Client: My target is a DUF2188 domain-containing protein from Achromobacter, possibly just one domain of it.

Target sequence: MIIEIFQRADNMWSFRRIALLGVQEDPGMYPSREAALAAARATYPGETVSEVDSTMDTPPQPHSD

Starting minibinder: SLREDFERLWSALSEAESLEEKLEIVEKMENPYLRRVFGRFIRRLMENPDISPESRRKIFYADPDEVFEEFLEAVKRLESQ

Predicted starting complex, target first:
């Protein structure tokens, strides 16, 4: 099944599990995407996480190709 | 067999373009557990606009073995009433 990390309207982060048995939203709110992702992996170890964010979050390499 | 019926269903759901098409396919299944479990699932996706379009697509490409295990769990819960 799929874990979705999302930003709430209040700019806090949360996650939900989308599965046959239903959509399960975590009641926690997290100050960053990374905190929400860590909580999701702790709650549902080994499940696929849907990535909806840009890959531009890769560490920058300003002086090399 | 139930596994074979599930695999045909899951393959057809992955090919259908819209949730309405997917629901029509599910409603034609002979097995009542397949109809009930997957019908409810698709209706939930249709009724929850907060689920991203990417997640709506990706879930139909999940590993069939994982999906079948979750389906069997759903059937088990229905039978324990």
């Amino acid at each position: 099944m799929i874990i979705e990390i999302f930003q709430r309207a209040d700019n806090m982060w949360s996650f939900r599990r989308i599965a046959l048995l239903g959509v399960q939203e975590d009641p926690g709110m997290y100050p960053s995407r990374e905190a929400a992702l860590a909580a999701a992996r702790a709650t549902y170890p080994g499940e696929t996480v849907s990535e909806v964010d840009s890959t531009m979050d890769t560490p920058p390499q300003p002086h090399s190709d | 067999s139930l596994r074979e019926d599930f695999e045909r269903l899951w393959s057809a759901l992955s090919e259908a373009e819209s949730l309405e098409e997917k629901l029509e396919i599910v409603e034609k299944m002979e097995n009542p557990y397949l109809r009930r479990v997957f019908g409810r699932f698709i209706r939930r996706l249709m009724e929850n606009p907060d689920i991203s379009p990417e997640s709506r697509r990706k879930i139909f490409y999940a590993d069939p073995d994982e999906v079948f295990e979750e389906f069997l769990e759903a059937v088990k819960r229905l039978e324990s009433q």

What site does the design cover?

Consultant: Mainly strands and a loop. Binder V37, F38 and F41 gather around target L20, I51 and I59 meet target I18, and S52 and S55 hydrogen-bond to target E4. All structures and binding effects here come from computation, not measurement.

Client: S52H with K58H: good idea or bad idea for binding?

Consultant: Neither, really; predicted binding holds steady. In the binder's loop, H52 trades a side-chain hydrogen bond to target E4 for contact with target V52, while H58 nearly loses target I2. The baseline, our best design so far, stays.

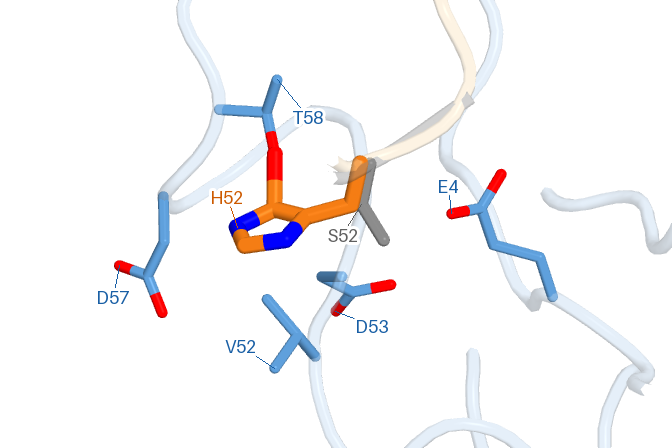
S52H near target E4 and V52, old binder overlaid on the new pose, with the old side chain gray, the new orange and target residues blue. Throughout, dashed lines are the polar contacts of just the one model drawn; only those that persist from model to model count as bonds in the text.

Client: Assess whether R44Q with R77I is likely to gain or lose affinity.

Consultant: Likely neither. Q44 gives up helix 3's hydrogen bond to the target L21 backbone, while I77 still touches L21. Neither arginine seems essential, and the baseline stands.

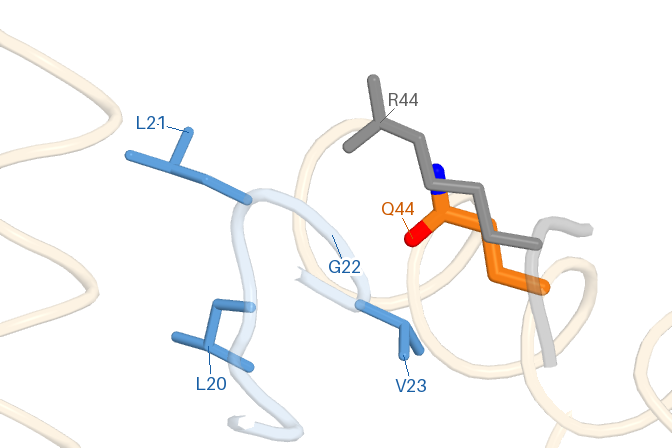
R44Q beside target L20 through V23.

Client: Would E54R with K58E hurt the binder's grip?

Consultant: No, predicted binding holds, so the baseline stays. On helix 4, R54 only grazes the target, and E58 exchanges contact with target I2 for a hydrogen bond to target S50, apparently an even trade.

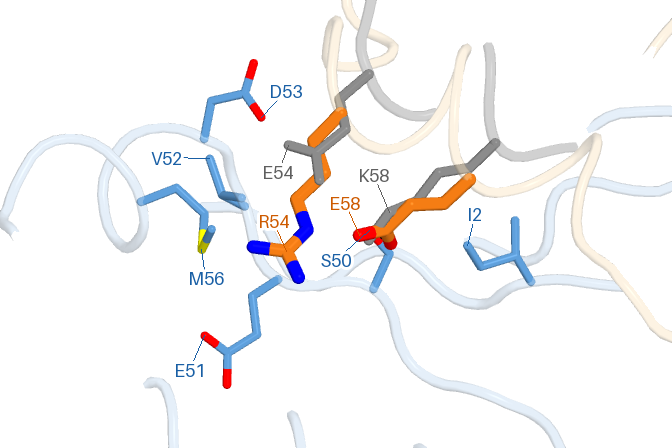
E54R and K58E near target I2, S50 and E51.

Client: Does E54K with S55T bind less or more avidly than the baseline?

Consultant: More avidly, in the model, so both substitutions carry forward. K54 reaches the target E51 backbone, which glutamate only brushed. T55 keeps serine's hydrogen bonds to target E4 and S50, and its extra methyl plausibly explains new packing against them and target I2.

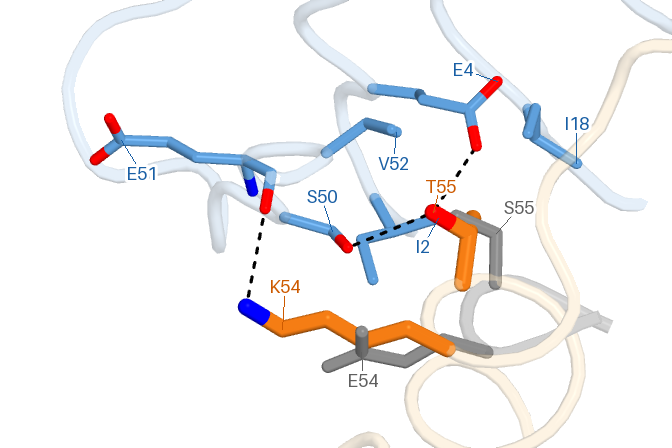
E54K and S55T among target I2, E4, S50 and E51.

Client: Is K22R with R44M a good idea?

Consultant: A very good one: predicted affinity rises sharply, making this the baseline. On helix 2, previously unengaged position 22 forms a salt bridge with target D65. M44 trades the bond to target L21 for nonpolar contact with target G22 and V23. Binder E17 and L19 also gain backbone bonds to D65 and H63 in the target's tail. Securing that tail may explain the gain, though neither substitution is isolated.

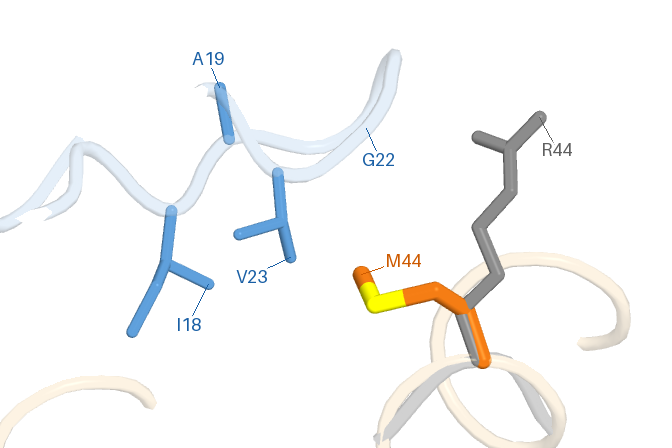
R44M near target G22 and V23, old binder overlaid on the new pose.

Client: Is M46L with I51F likely to gain or lose affinity?

Consultant: Likely to lose a great deal. F51 extends beyond target I18 to R16 and V23, but L46 loses methionine's hold on target H63, as do binder L19 and E20. The extra contact apparently cannot compensate. We keep the baseline.

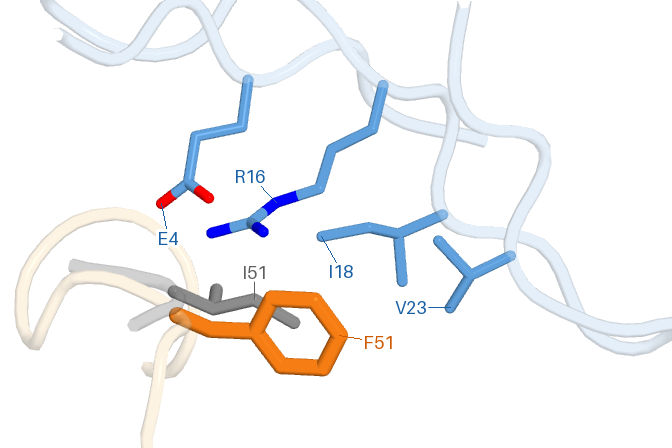
I51F among target R16, I18 and V23.

Client: Would F41I with R57F hurt the grip?

Consultant: Yes, severely, by prediction. The F41 ring spans target M1, I18, A19 and L20; smaller isoleucine reaches only L20. F57 cannot make arginine's side-chain hydrogen bonds, and loses target D65. Both are dropped.

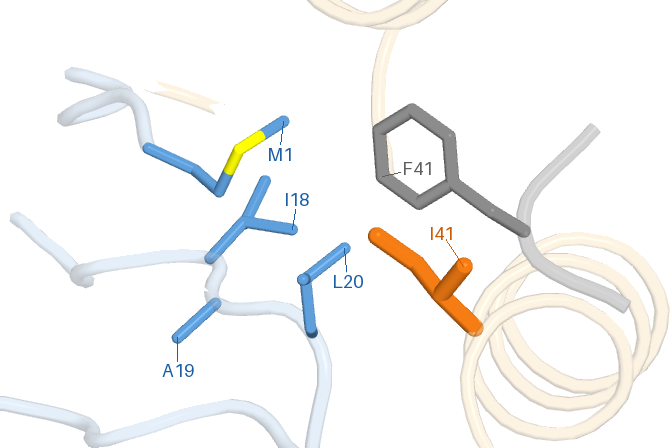
F41I beside target M1, I18, A19 and L20.

Client: Less or more avid with E17I and L19Y?

Consultant: Far less, as modelled, so neither stays. Both positions lose their backbone bonds to the target's tail. Side chains can influence such bonds, perhaps here through local shape or crowding.

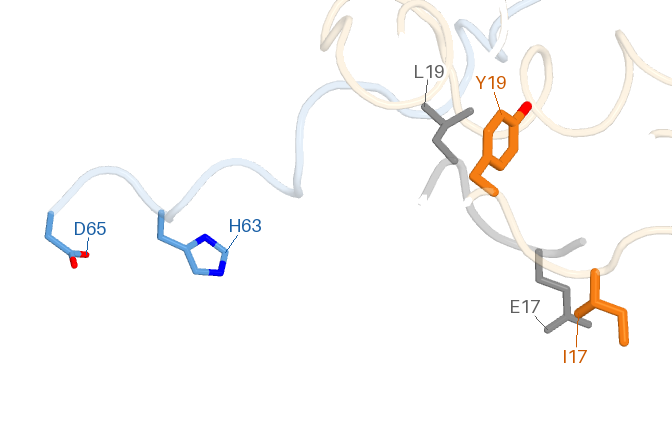
E17I and L19Y with target H63 and D65.

Client: L19M plus E70I: good idea or bad?

Consultant: Bad; predicted binding drops steeply. Even methionine, close to leucine in character, loses target H63. On helix 5, I70 still touches target M1 and L20 but cannot hydrogen-bond to their backbones as glutamate does. The baseline remains.

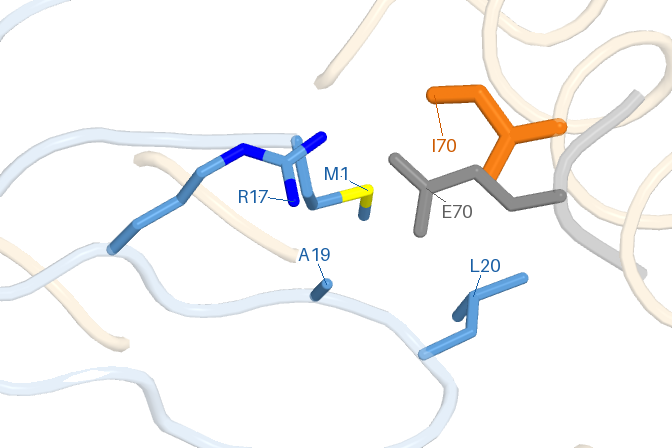
E70I near target M1, R17 and L20.

Client: Assess E17D with L45K.

Consultant: Likely to lose much affinity, so we keep neither. Position 45, which only skimmed target I18, gains a salt bridge to target D65. Yet D17 loses its backbone bond there, and binder L19 releases target H63. Keeping the negative charge at 17 seems insufficient.

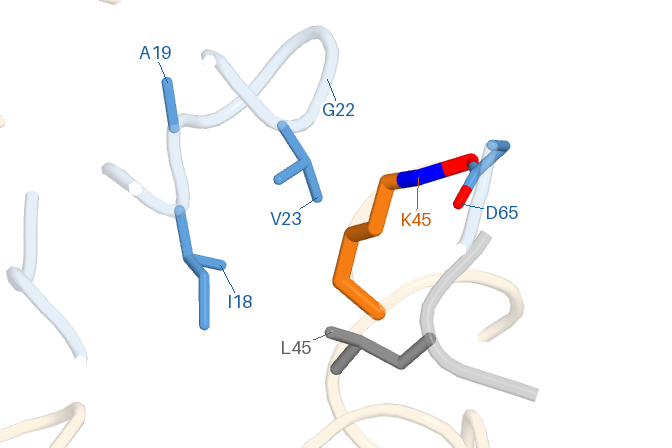
L45K with target I18, V23 and D65.

Client: Would E17K with E70M weaken the grip?

Consultant: Yes, greatly, by prediction, and the baseline stays. Both replaced glutamates bond to target backbone, at D65 and at M1 and L20 respectively. The variant has no reliable pose, so its contacts cannot explain the result.

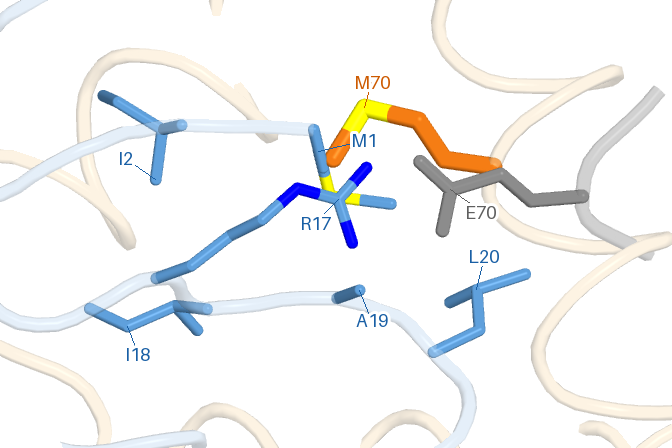
E70M near target M1 and L20, the variant overlaid on the earlier pose.

Client: Does S18A with S52H bind less or more avidly?

Consultant: Far less avidly, the model says; both are dropped. H52 keeps its backbone bond to target E4 but loses serine's side-chain bond. A18 loses a faint touch on the tail, and its neighbors' backbone bonds vanish. S52H was tolerated in an earlier round, hinting at S18A, but that baseline lacked these tail bonds.

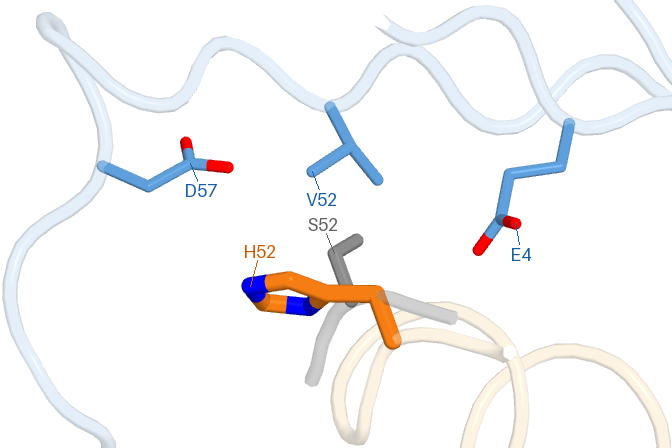
S52H near target E4, V52 and D57.

Client: Are I59F and F71W a good idea?

Consultant: Neither good nor bad; predicted binding is level, as is the baseline's standing. F59 keeps target I2 and exchanges target I18 for M1 and L20, while W71 remains peripheral. Larger rings seem to fit, though hydrogen bonds to target E4 and M1 disappear elsewhere.

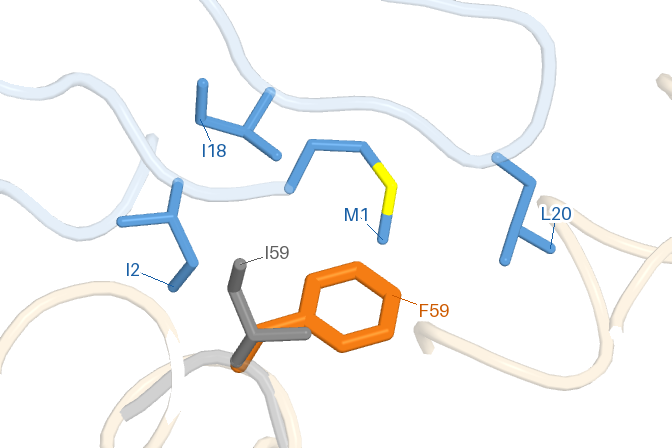
I59F among target M1, I2, I18 and L20.

Client: Assess D50E with R77V.

Consultant: Likely to gain affinity, and this becomes the baseline. V77 preserves arginine's contact with nonpolar target L21. Binder E50, formerly a marginal loop contact, approaches the like-charged target E25, normally unfavorable. The contacts don't explain this gain.

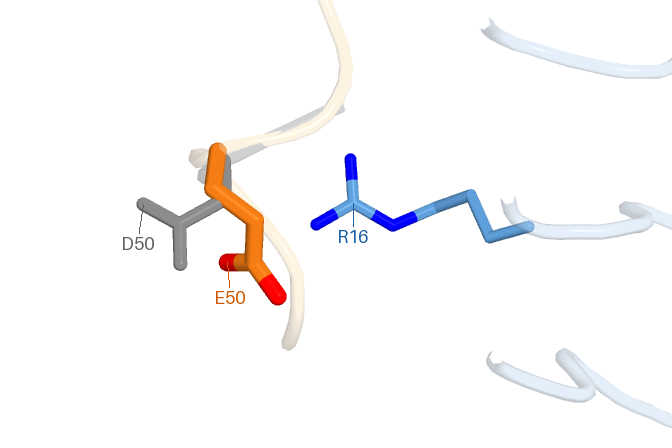
D50E near target R16.

Client: Would E50D with F71V hurt?

Consultant: Yes, predicted binding weakens greatly, so neither carries forward. D50 escapes target E25 and V71 engages target L20, but binder E17 and L19 lose the tail. Earlier baselines held it with aspartate, so perhaps the smaller residue at 71 unsettles the binder.

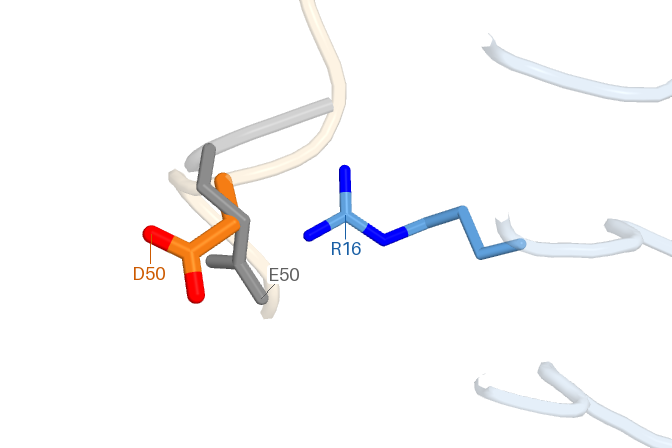
E50D near target R16.

Client: Less or more avid with M46Y and R57H?

Consultant: Much less, by prediction. Y46 loses target H63, and H57, shorter than arginine and mostly uncharged, loses target D65. A new salt bridge from binder E50 to target R16 apparently cannot compensate. The baseline holds.

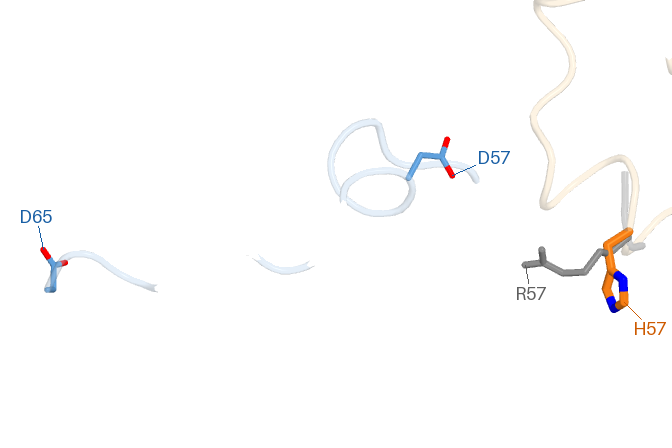
R57H with target D57 and D65.

Client: R56I and A62L: good idea or bad?

Consultant: Good; predicted affinity rises, and both join the baseline. I56 surrenders a hydrogen bond to target S64 and a salt bridge to D65, yet still rests against D65. In the following loop, L62 reaches target M1 and T48, which alanine did not. Added nonpolar contact may outweigh the lost bonds.

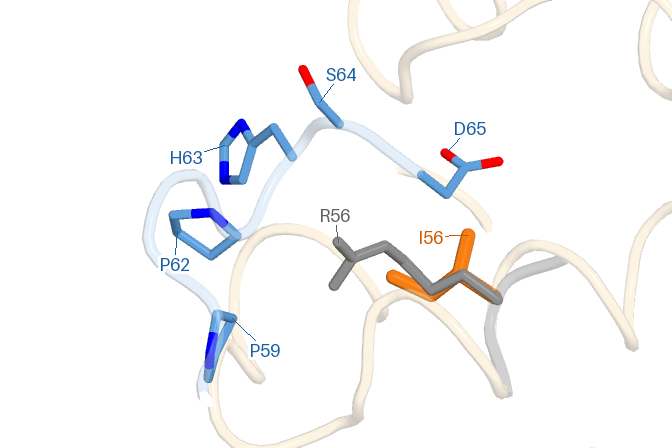
R56I beside target P59, S64 and D65.

Client: Assess P49Y with I51D.

Consultant: Likely to lose affinity heavily, so both are dropped. Previously unengaged position 49 reaches target E4, I18, M56 and P60, but D51 abandons I18, a nonpolar surface ill suited to charge. The pose shifts, and binder R22 loses its salt bridge to target D65.

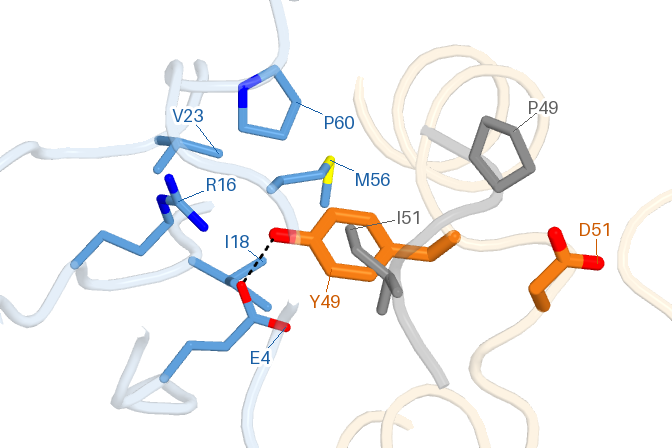
P49Y and I51D near target E4, I18 and M56, old binder overlaid on the new pose.

Client: Would I51K with E70K hurt the grip?

Consultant: Yes, a large loss is predicted. K51 also loses target I18. K70 turns a salt bridge with target R17 into a like-charge encounter and loses the bond to target M1's backbone. The baseline stays.

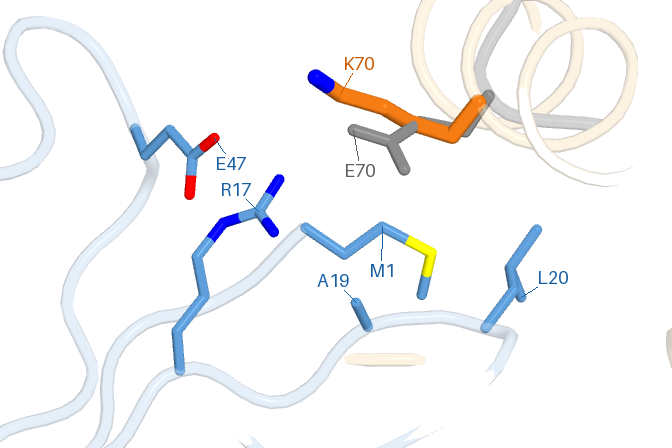
E70K near target M1, R17 and E47.

Client: Which design comes out best?

Consultant: The one carrying K22R, R44M, D50E, E54K, S55T, R56I, A62L and R77V. It has a confidently modelled interface and is predicted to bind far better than the start.

Final sequence: SLREDFERLWSALSEAESLEERLEIVEKMENPYLRRVFGRFIRMLMENPEISPKTIRKIFYLDPDEVFEEFLEAVKVLESQ

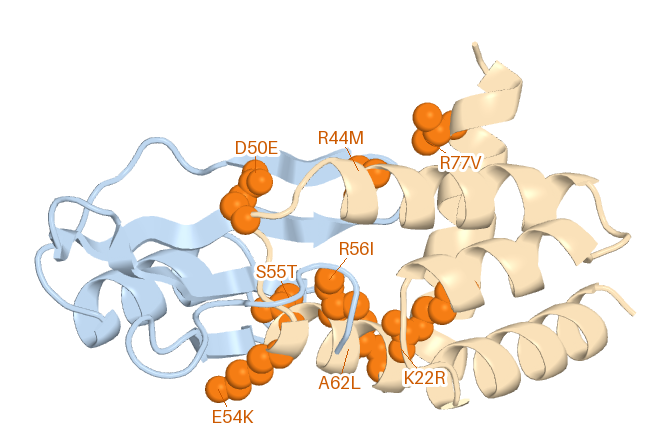
The final complex, target pale blue and binder pale orange, with side chains changed from the start as orange spheres.

Client: So what does this target want?

Consultant: The predictions favor nonpolar cover over target M1, I2, I18 and L20 through V23, from binder V37, F38, aromatic F41, M44, I51, I59, L62 and V77. They favor small, hydroxyl-bearing T55 against target E4 and S50, K54 by target E51, and acidic E70 by target M1 and R17.

They also favor holding the target's tail: binder R22 and R57 at D65, E20 and M46 at H63, and backbone bonds from E17 and L19. Most large losses come with lost tail contacts, even when new contacts form elsewhere. They disfavor disturbing binder positions 17 to 19, replacing M46 or R57, shrinking F41 or F71, putting charge at 51, or removing the acid at 70. Because substitutions come in pairs, each single-position preference remains an inference.